The surface this binder covers is mostly helical, with small glycines and alanines set among leucines and longer polar side chains, and a short loop along one edge. It belongs to the bacterial damage-inducible protein DinB. The binder is a 69-residue minibinder that lays its strands and loops across this patch.

The target sequence: MAAHQTQMQGFAKYNLEFNGRLFALVAGLTDNERKKDLGAFFGSIHGTLNHILLADRIWLGRFARAFPDMAALQTATLVYQFSSLRDELCPDFAELSAQRRVTDQVIVSWAAELTDEQLASTMRYSNSQGQSREHPTWVAVAHMFNHQTHHRGQITTLLHQLGYDAGVTDFVAYVS

The starting binder: RRYTLRAYPFFDDDGELIGWIAIRRDDARVNVYLFDAPDPDVDVRRDGDDLVVDVTYRGEVYTFRQRLQ

Predicted structure:
Amino acid sequence: MAAHQTQMQGFAKYNLEFNGRLFALVAGLTDNERKKDLGAFFGSIHGTLNHILLADRIWLGRFARAFPDMAALQTATLVYQFSSLRDELCPDFAELSAQRRVTDQVIVSWAAELTDEQLASTMRYSNSQGQSREHPTWVAVAHMFNHQTHHRGQITTLLHQLGYDAGVTDFVAYVS
Amino acid sequence: RRYTLRAYPFFDDDGELIGWIAIRRDDARVNVYLFDAPDPDVDVRRDGDDLVVDVTYRGEVYTFRQRLQ
């Protein structure tokens, strides 16, 4: 298996396992704690988790359009249109958790389907401002995972500020 | 004193990670997250200083034990 395929599958595994830990931890908070505006870019822990899910589904929608024959994406819940990067997909935490779980399984299955030919190809999409964008597919895939890691860093900071142990975040601890 | 909320890895019999068990030590509150199943079947009890968590996954009962101190 080529290095690009292995790397993307490693990121999908890291994503699934880290999100599982975060949701297990955040489930231990009250709904008021999860939804309190703590001054983060997306306000609260819940708001930040919702944004990650929204962004993931936007990107998966772009991949589904670029590669319409990928089985993992054909039955997935995706986002093709949105009003704002702050759109609230799941105001209820239990629903947010269920939708995260489903989406993480989709991402693992989709990452297992990616080929070197697809990853090296050029894909095209329109961004949130209606501008046409063109990138190597691997750049877009890496961006989705990097974006997740960025916002998970915001959540672990918020958990620490609340006095909770966010645990080990090291990529190498998850992928061996 | 601050209470600690931590997540522990949950492995199947083959050593595969299948989820996480989050425990709040001060009140022994437990939340279980399984990667491929919502609404896990969970039984929680005390055995002396230990918290014992039984999780039913794919028809098998798995027991997780954590010393609370």

Every structure and outcome here comes from a computer model, with no experimental check.

In the starting model, the binder's first strand lies by the target's Leu25 and its loop from Gly163 to Asp165. The second and third strands cross the helix running through target Gly20 and Ala24, and the following loop reaches toward Leu16. Each step makes one or more swaps in the baseline, the best design so far.

So here's the deal with the first variant, F35W: it is predicted to bind the target worse. Binder Phe35, in the loop after the third strand, rests on target Leu16 and Glu17 and makes a backbone hydrogen bond to Gln105. Tryptophan keeps the packing and adds a hydrogen bond to the Leu16 backbone, but loses the one to Gln105. The larger ring may sit awkwardly here, and phenylalanine stays.

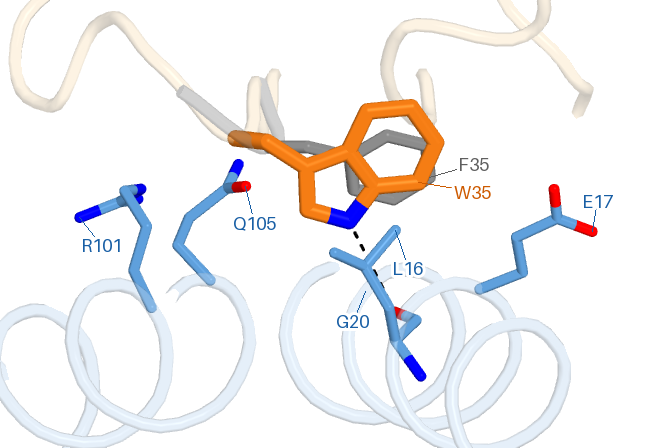
F35W, with the old side chain in gray, the new one in orange, and target residues including Leu16, Glu17 and Gln105 in blue. Throughout, dashed lines are the polar contacts of just the one model drawn; some don't hold up in repeat predictions, and the text doesn't count them.

Next the binder's first strand is changed by L5Y, R6M and A7E. What follows for predicted binding is severe impairment. In the baseline, binder Leu5 meets target Leu25, Gly28 and Tyr164, Arg6 forms a salt bridge with Asp165, and Ala7 touches Leu25. The variant has no reliable placement on the target. Added bulk, a lost charge pair or an acid beside a leucine could each contribute, and all three swaps are dropped.

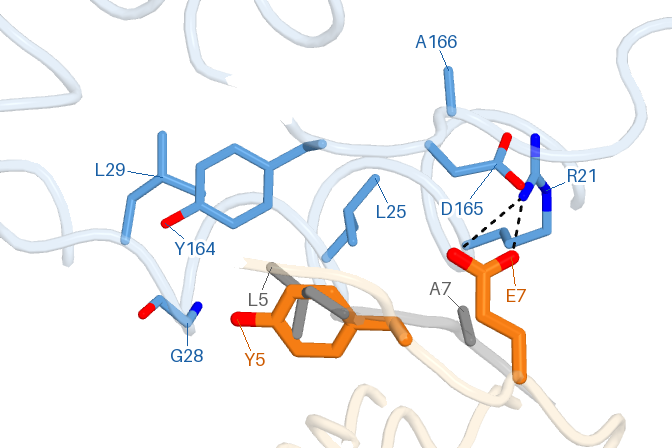
L5Y and A7E near target Arg21, Leu25, Gly28 and Tyr164.

P38Q leaves predicted affinity about as is. Binder Pro38 sits in a loop and only grazes target Arg101, and glutamine just brushes Arg101 and Ala98. Elsewhere, binder Tyr3 picks up Gly163 and Asp165, and the Ala37 backbone bonds to Arg101, to no net benefit. This position looks peripheral, and the proline remains.

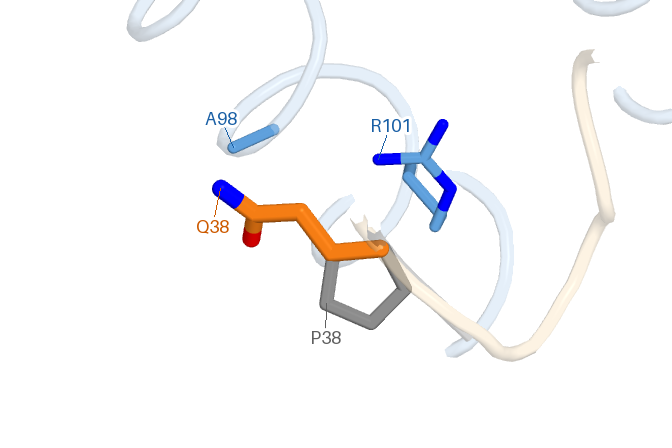
P38Q beside target Ala98 and Arg101.

With W20Q, N31I and Y33L together, the model expects far worse binding. Binder Trp20, on the second strand, normally covers target Gly20 and Arg21 and hydrogen-bonds to the Glu17 backbone. On the third strand, Asn31 touches Ala27, while Tyr33 spans Gly20, Phe23, Ala24 and Arg101. After the swaps, the model cannot settle on a bound position. Glycine leaves room for a flat ring to lie against a helix, so losing both aromatics is a plausible cause, though no swap is tested alone. None is kept.

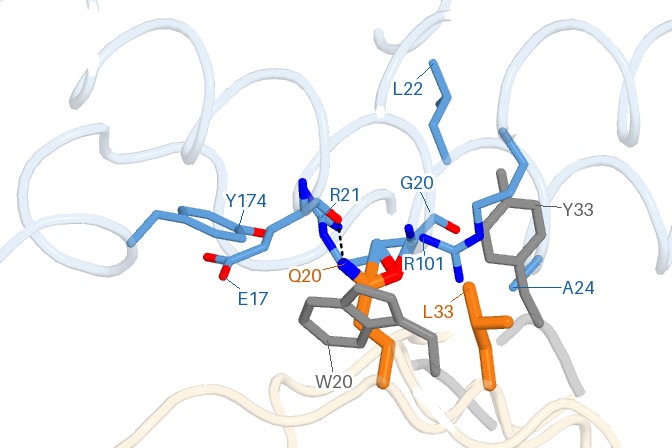
W20Q and Y33L near target Glu17, Gly20, Arg21, Ala24 and Arg101.

The binder is then changed by N31F alone, and what follows is enhanced predicted binding. Where asparagine touches only target Ala27, phenylalanine on the third strand covers both Ala27 and Gly28. These small residues offer an open, nonpolar spot that probably suits a ring better than a short amide. Binder Arg6 loses its packing on Asp165, but the design still comes out ahead and becomes the baseline.

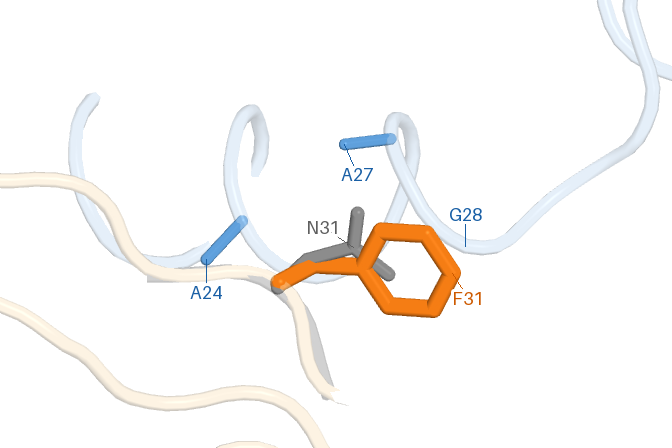
N31F with target Ala24, Ala27 and Gly28.

A7V leaves modelled affinity roughly where it is. Alanine on the first strand touches target Leu25, and valine reaches Arg21 as well, while binder Trp20 gains contact with Tyr174. There seems to be room for a slightly larger nonpolar group but little reward for it, so Ala7 stays.

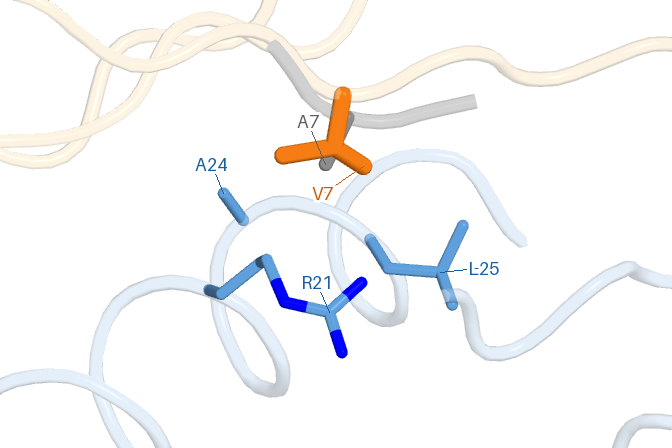
A7V next to target Arg21, Ala24 and Leu25.

Here's the deal with P38D: it is expected to bind about the same. The loop proline hardly meets target Arg101, whereas aspartate forms a salt bridge with it. Charge pairs near solvent often gain little, because both partners already interact well with water. That may apply here, and the baseline is unchanged.

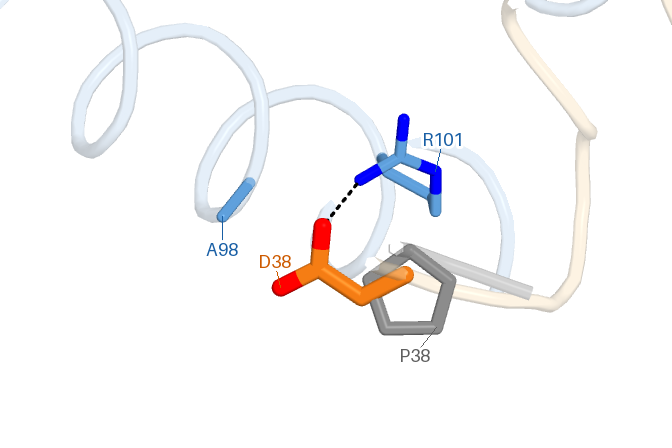
P38D near target Ala98 and Arg101.

Changing the first strand by L5N has no net effect on predicted binding. Asparagine gives up the leucine's contacts with target Leu25 and Gly28 but stays against Tyr164. It hydrogen-bonds to the Gly163 backbone, and its own backbone pairs with that of Asp165. Binder Ala22 also gains Leu25. Polar bonds appear to offset the lost packing, suggesting that leucine is not essential, though the baseline keeps it.

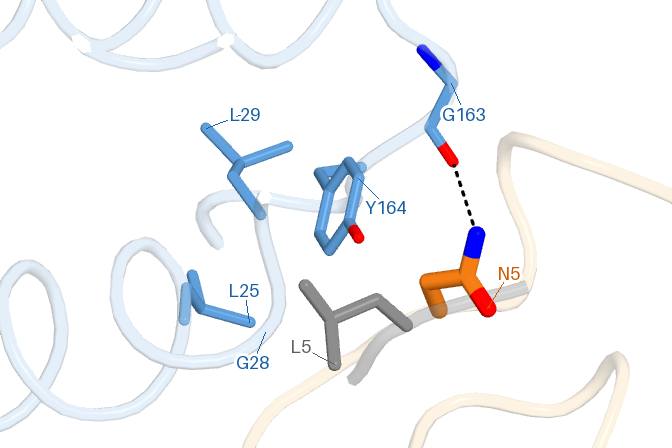
L5N among target Leu25, Gly28, Gly163 and Tyr164.

W20F leaves predicted affinity much as it is. Phenylalanine on the second strand cannot make tryptophan's hydrogen bond to the target Glu17 backbone, but it lies against Glu17, Gly20 and Arg21. The aromatic face probably matters more than that bond. With nothing gained, Trp20 remains.

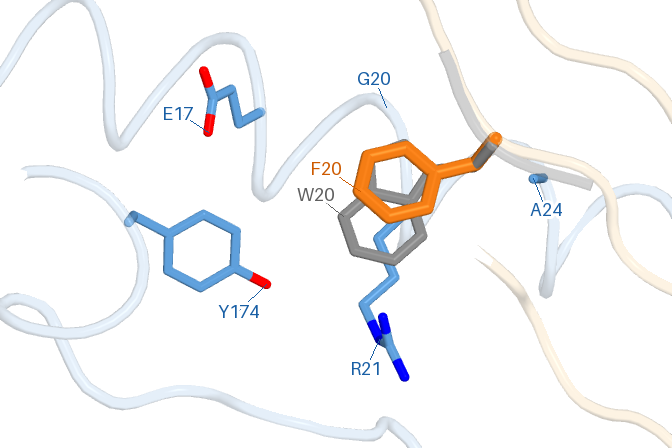
W20F with target Glu17, Gly20, Arg21 and Tyr174.

The D36W variant is predicted to bind the target better. Binder Asp36, in the loop after the third strand, only skims target Arg101 and Gln105. Tryptophan settles against Leu16, Gln105 and Val108, probably burying nonpolar surface that a short acid leaves unused. Farther off, binder Arg2 gains hydrogen bonds to His160 and the Gly163 backbone, and Trp20 meets Tyr174. The new baseline carries both N31F and D36W.

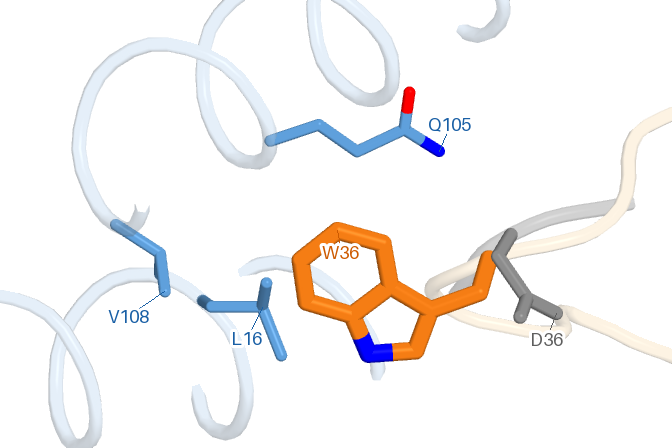
D36W with target Leu16, Gln105 and Val108.

Now the binder is changed by F31W, L34I and F35L, and predicted binding is heavily impaired. The binder shifts on the target. On the third strand, position 31 loses its hold on target Ala27 and Gly28, and position 34 loses its backbone bond to Arg101. Loop residue 35 leaves Leu16, Glu17, Gly20 and Gln105 for Phe23 and Ala24. Binder Tyr33 slides to Ala27 and Gly28, and Arg2 lets go of His160 and Gly163. Even swaps that stay hydrophobic can apparently upset the fit when combined, and these are discarded.

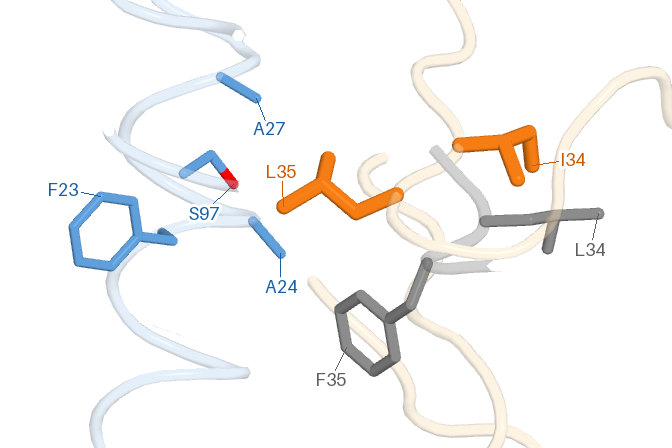
F35L and L34I, with the old binder laid onto the new pose, near target Phe23, Ala24, Ala27 and Ser97.

Q66R leaves computed affinity about as is. Neither glutamine nor arginine at this spot on the sixth strand makes lasting contact with the target. Elsewhere, binder Arg6 forms a salt bridge with Asp165, while Arg2 loses contacts with His160 and Gly163 and Trp20 loses Tyr174. Such distant changes may simply be play in the model. Gln66 stays.

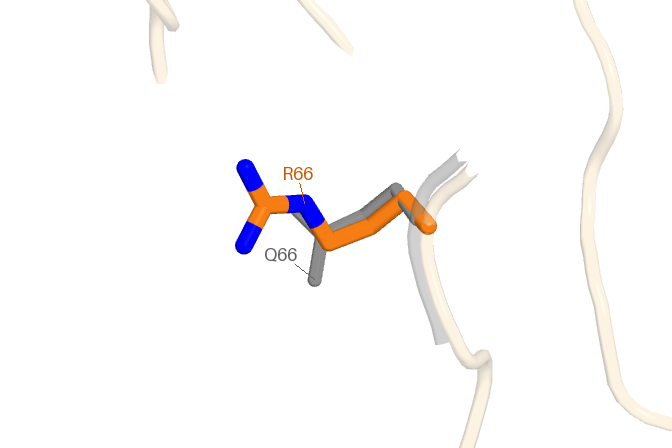
Q66R, with no target residue close enough to be drawn.

Take A22Y, A37Q and P38D together, and the binder is expected to bind worse. On the second strand, tyrosine extends alanine's contact with target Ala24 to Leu25 and Gly28. In the loop, position 37 still only grazes Arg101 and Gln105, and Asp38 again pairs with Arg101. Binder Tyr3 and Leu5 gain backbone bonds to Asp165, but Leu5 loses Gly28, Trp20 loses Tyr174, and Arg24 loses its hydrogen bond to Tyr164. Since P38D was neutral on an earlier baseline, crowding by the tyrosine is a reasonable but unproven suspect. The set is dropped.

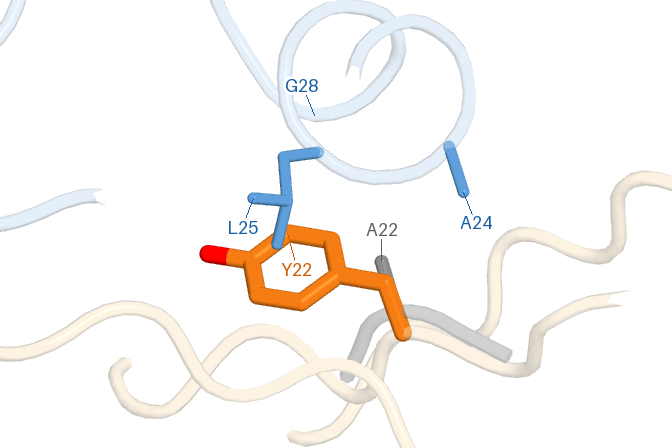
A22Y with target Ala24, Leu25 and Gly28.

The binder is changed by L34K, and a steep loss of predicted binding follows. Leu34, on the third strand, engages the target only through a backbone hydrogen bond to Arg101, yet with lysine the model finds no dependable complex. The contacts do not explain this. The leucine may support the binder's own fold, and it stays.

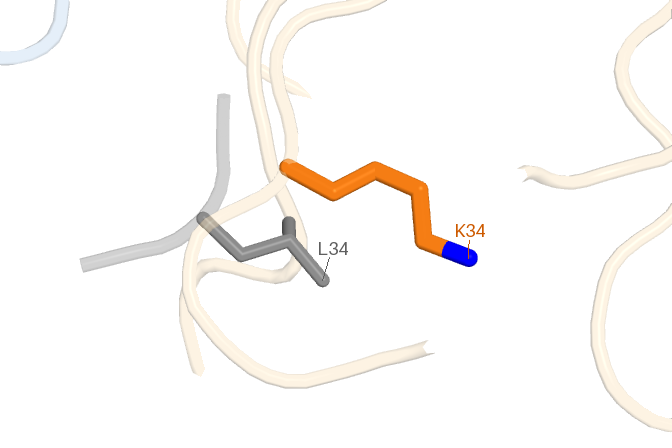
L34K, with no target residue near enough to show.

At the same position, L34D weakens predicted affinity, though less drastically. The backbone bond to target Arg101 survives, and binder Tyr3 gains Asp165, but Arg2 loses Gly163 and Arg24 loses its bond to Tyr164. Both charge signs fare worse than leucine, which fits the idea that a hydrophobic side chain helps hold this strand in shape. Leu34 is retained.

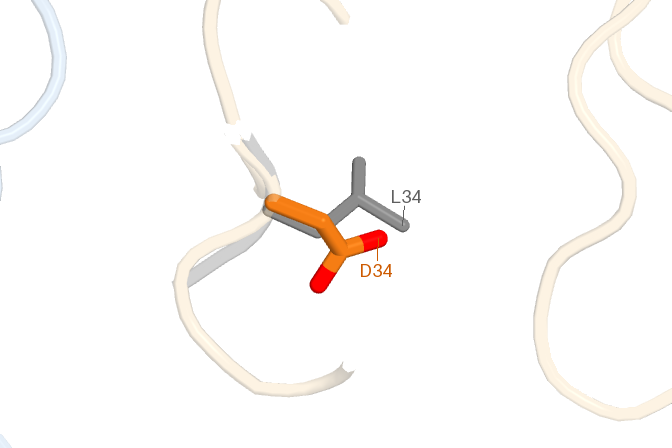
L34D, shown without target residues because none lies close enough.

Here's the deal with F35D: it is predicted to bind far worse. The loop phenylalanine lies on target Leu16, Glu17 and Gly20, with its backbone bonded to Gln105. With aspartate, no convincing bound arrangement emerges. The swap removes a ring and would put a negative charge near Glu17. Taken with F35W, this suggests that the site favors both the chemistry and the size of phenylalanine, which stays.

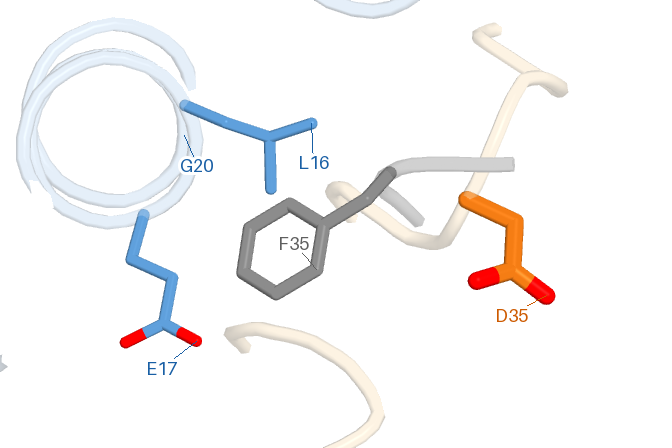
F35D, with the variant laid onto the earlier design's pose, beside target Leu16, Glu17 and Gly20.

Changing the binder by R6S has no net effect on modelled binding. In this baseline, the first-strand arginine only brushes target Leu25, and serine does the same. Binder Arg2 loses its hydrogen bonds to His160 and Gly163 at no evident cost. Neither arginine seems to contribute much through these contacts, and the baseline stands.

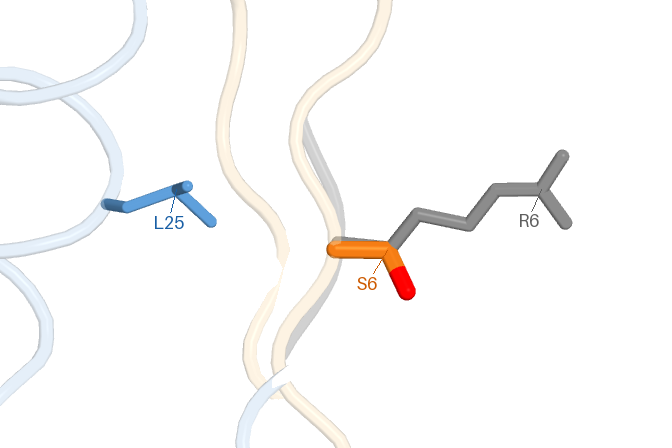
R6S near target Leu25.

The combination L5A, R6H and R24N improves predicted affinity. On the first strand, alanine gives up target Leu25 and Gly28, keeps Tyr164, and pairs its backbone with that of Asp165. Histidine replaces a glancing touch on Leu25 with packing and a hydrogen bond to Asp165. On the second strand, asparagine loses arginine's hydrogen bonds to Tyr164 and the Gly28 backbone, and only just reaches Tyr164. Binder Tyr3 now lies against His160, Gly163 and Tyr164, while Arg2 releases His160 and Gly163. Smaller side chains may let the strand nestle against the target loop, though no single swap can take the credit. All three are kept.

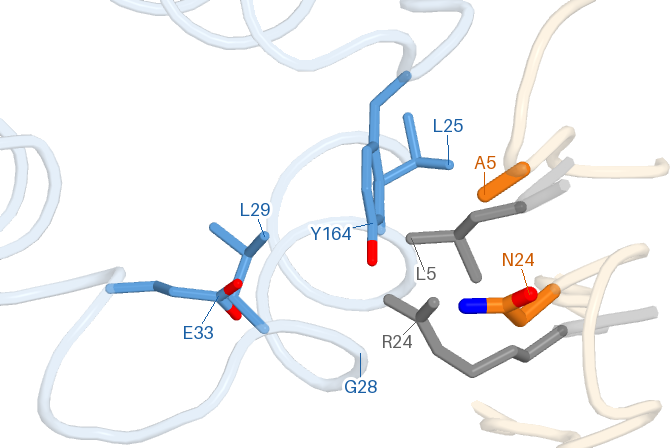
L5A and R24N near target Leu25, Gly28 and Tyr164.

That design is the best overall. It carries L5A, R6H, R24N, N31F and D36W, has a confidently modelled interface, and is predicted to bind far better than the starting binder.

Its sequence: RRYTAHAYPFFDDDGELIGWIAINRDDARVFVYLFWAPDPDVDVRRDGDDLVVDVTYRGEVYTFRQRLQ

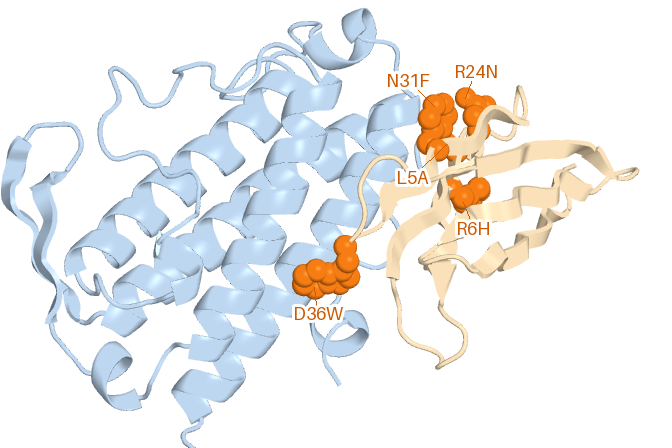
The whole final complex, with the target in pale blue, the binder in pale orange, and side chains that differ from the start as orange spheres.

On this target, the predictions favor aromatic rings laid across the helical surface. That means tryptophan or phenylalanine at binder position 20 over target Gly20 and Arg21, phenylalanine at 31 over Ala27 and Gly28, phenylalanine at 35 by Leu16 and Glu17, and tryptophan at 36 against Leu16, Gln105 and Val108. Binder Tyr33 lies amid these rings and is worth keeping, though it is never swapped alone.

Along the target loop from Gly163 to Asp165, the favored design uses backbone hydrogen bonds from binder Thr4 and Ala5, packing from Tyr3, and a histidine at 6 that bonds to Asp165, together with a shorter side chain at 24. Alanine or valine serves at 7, and positions 38 and 66 tolerate the swaps tried. The predictions argue against a charge in place of Leu34, against aspartate or tryptophan in place of Phe35, and against counting on an extra salt bridge at the rim to strengthen binding.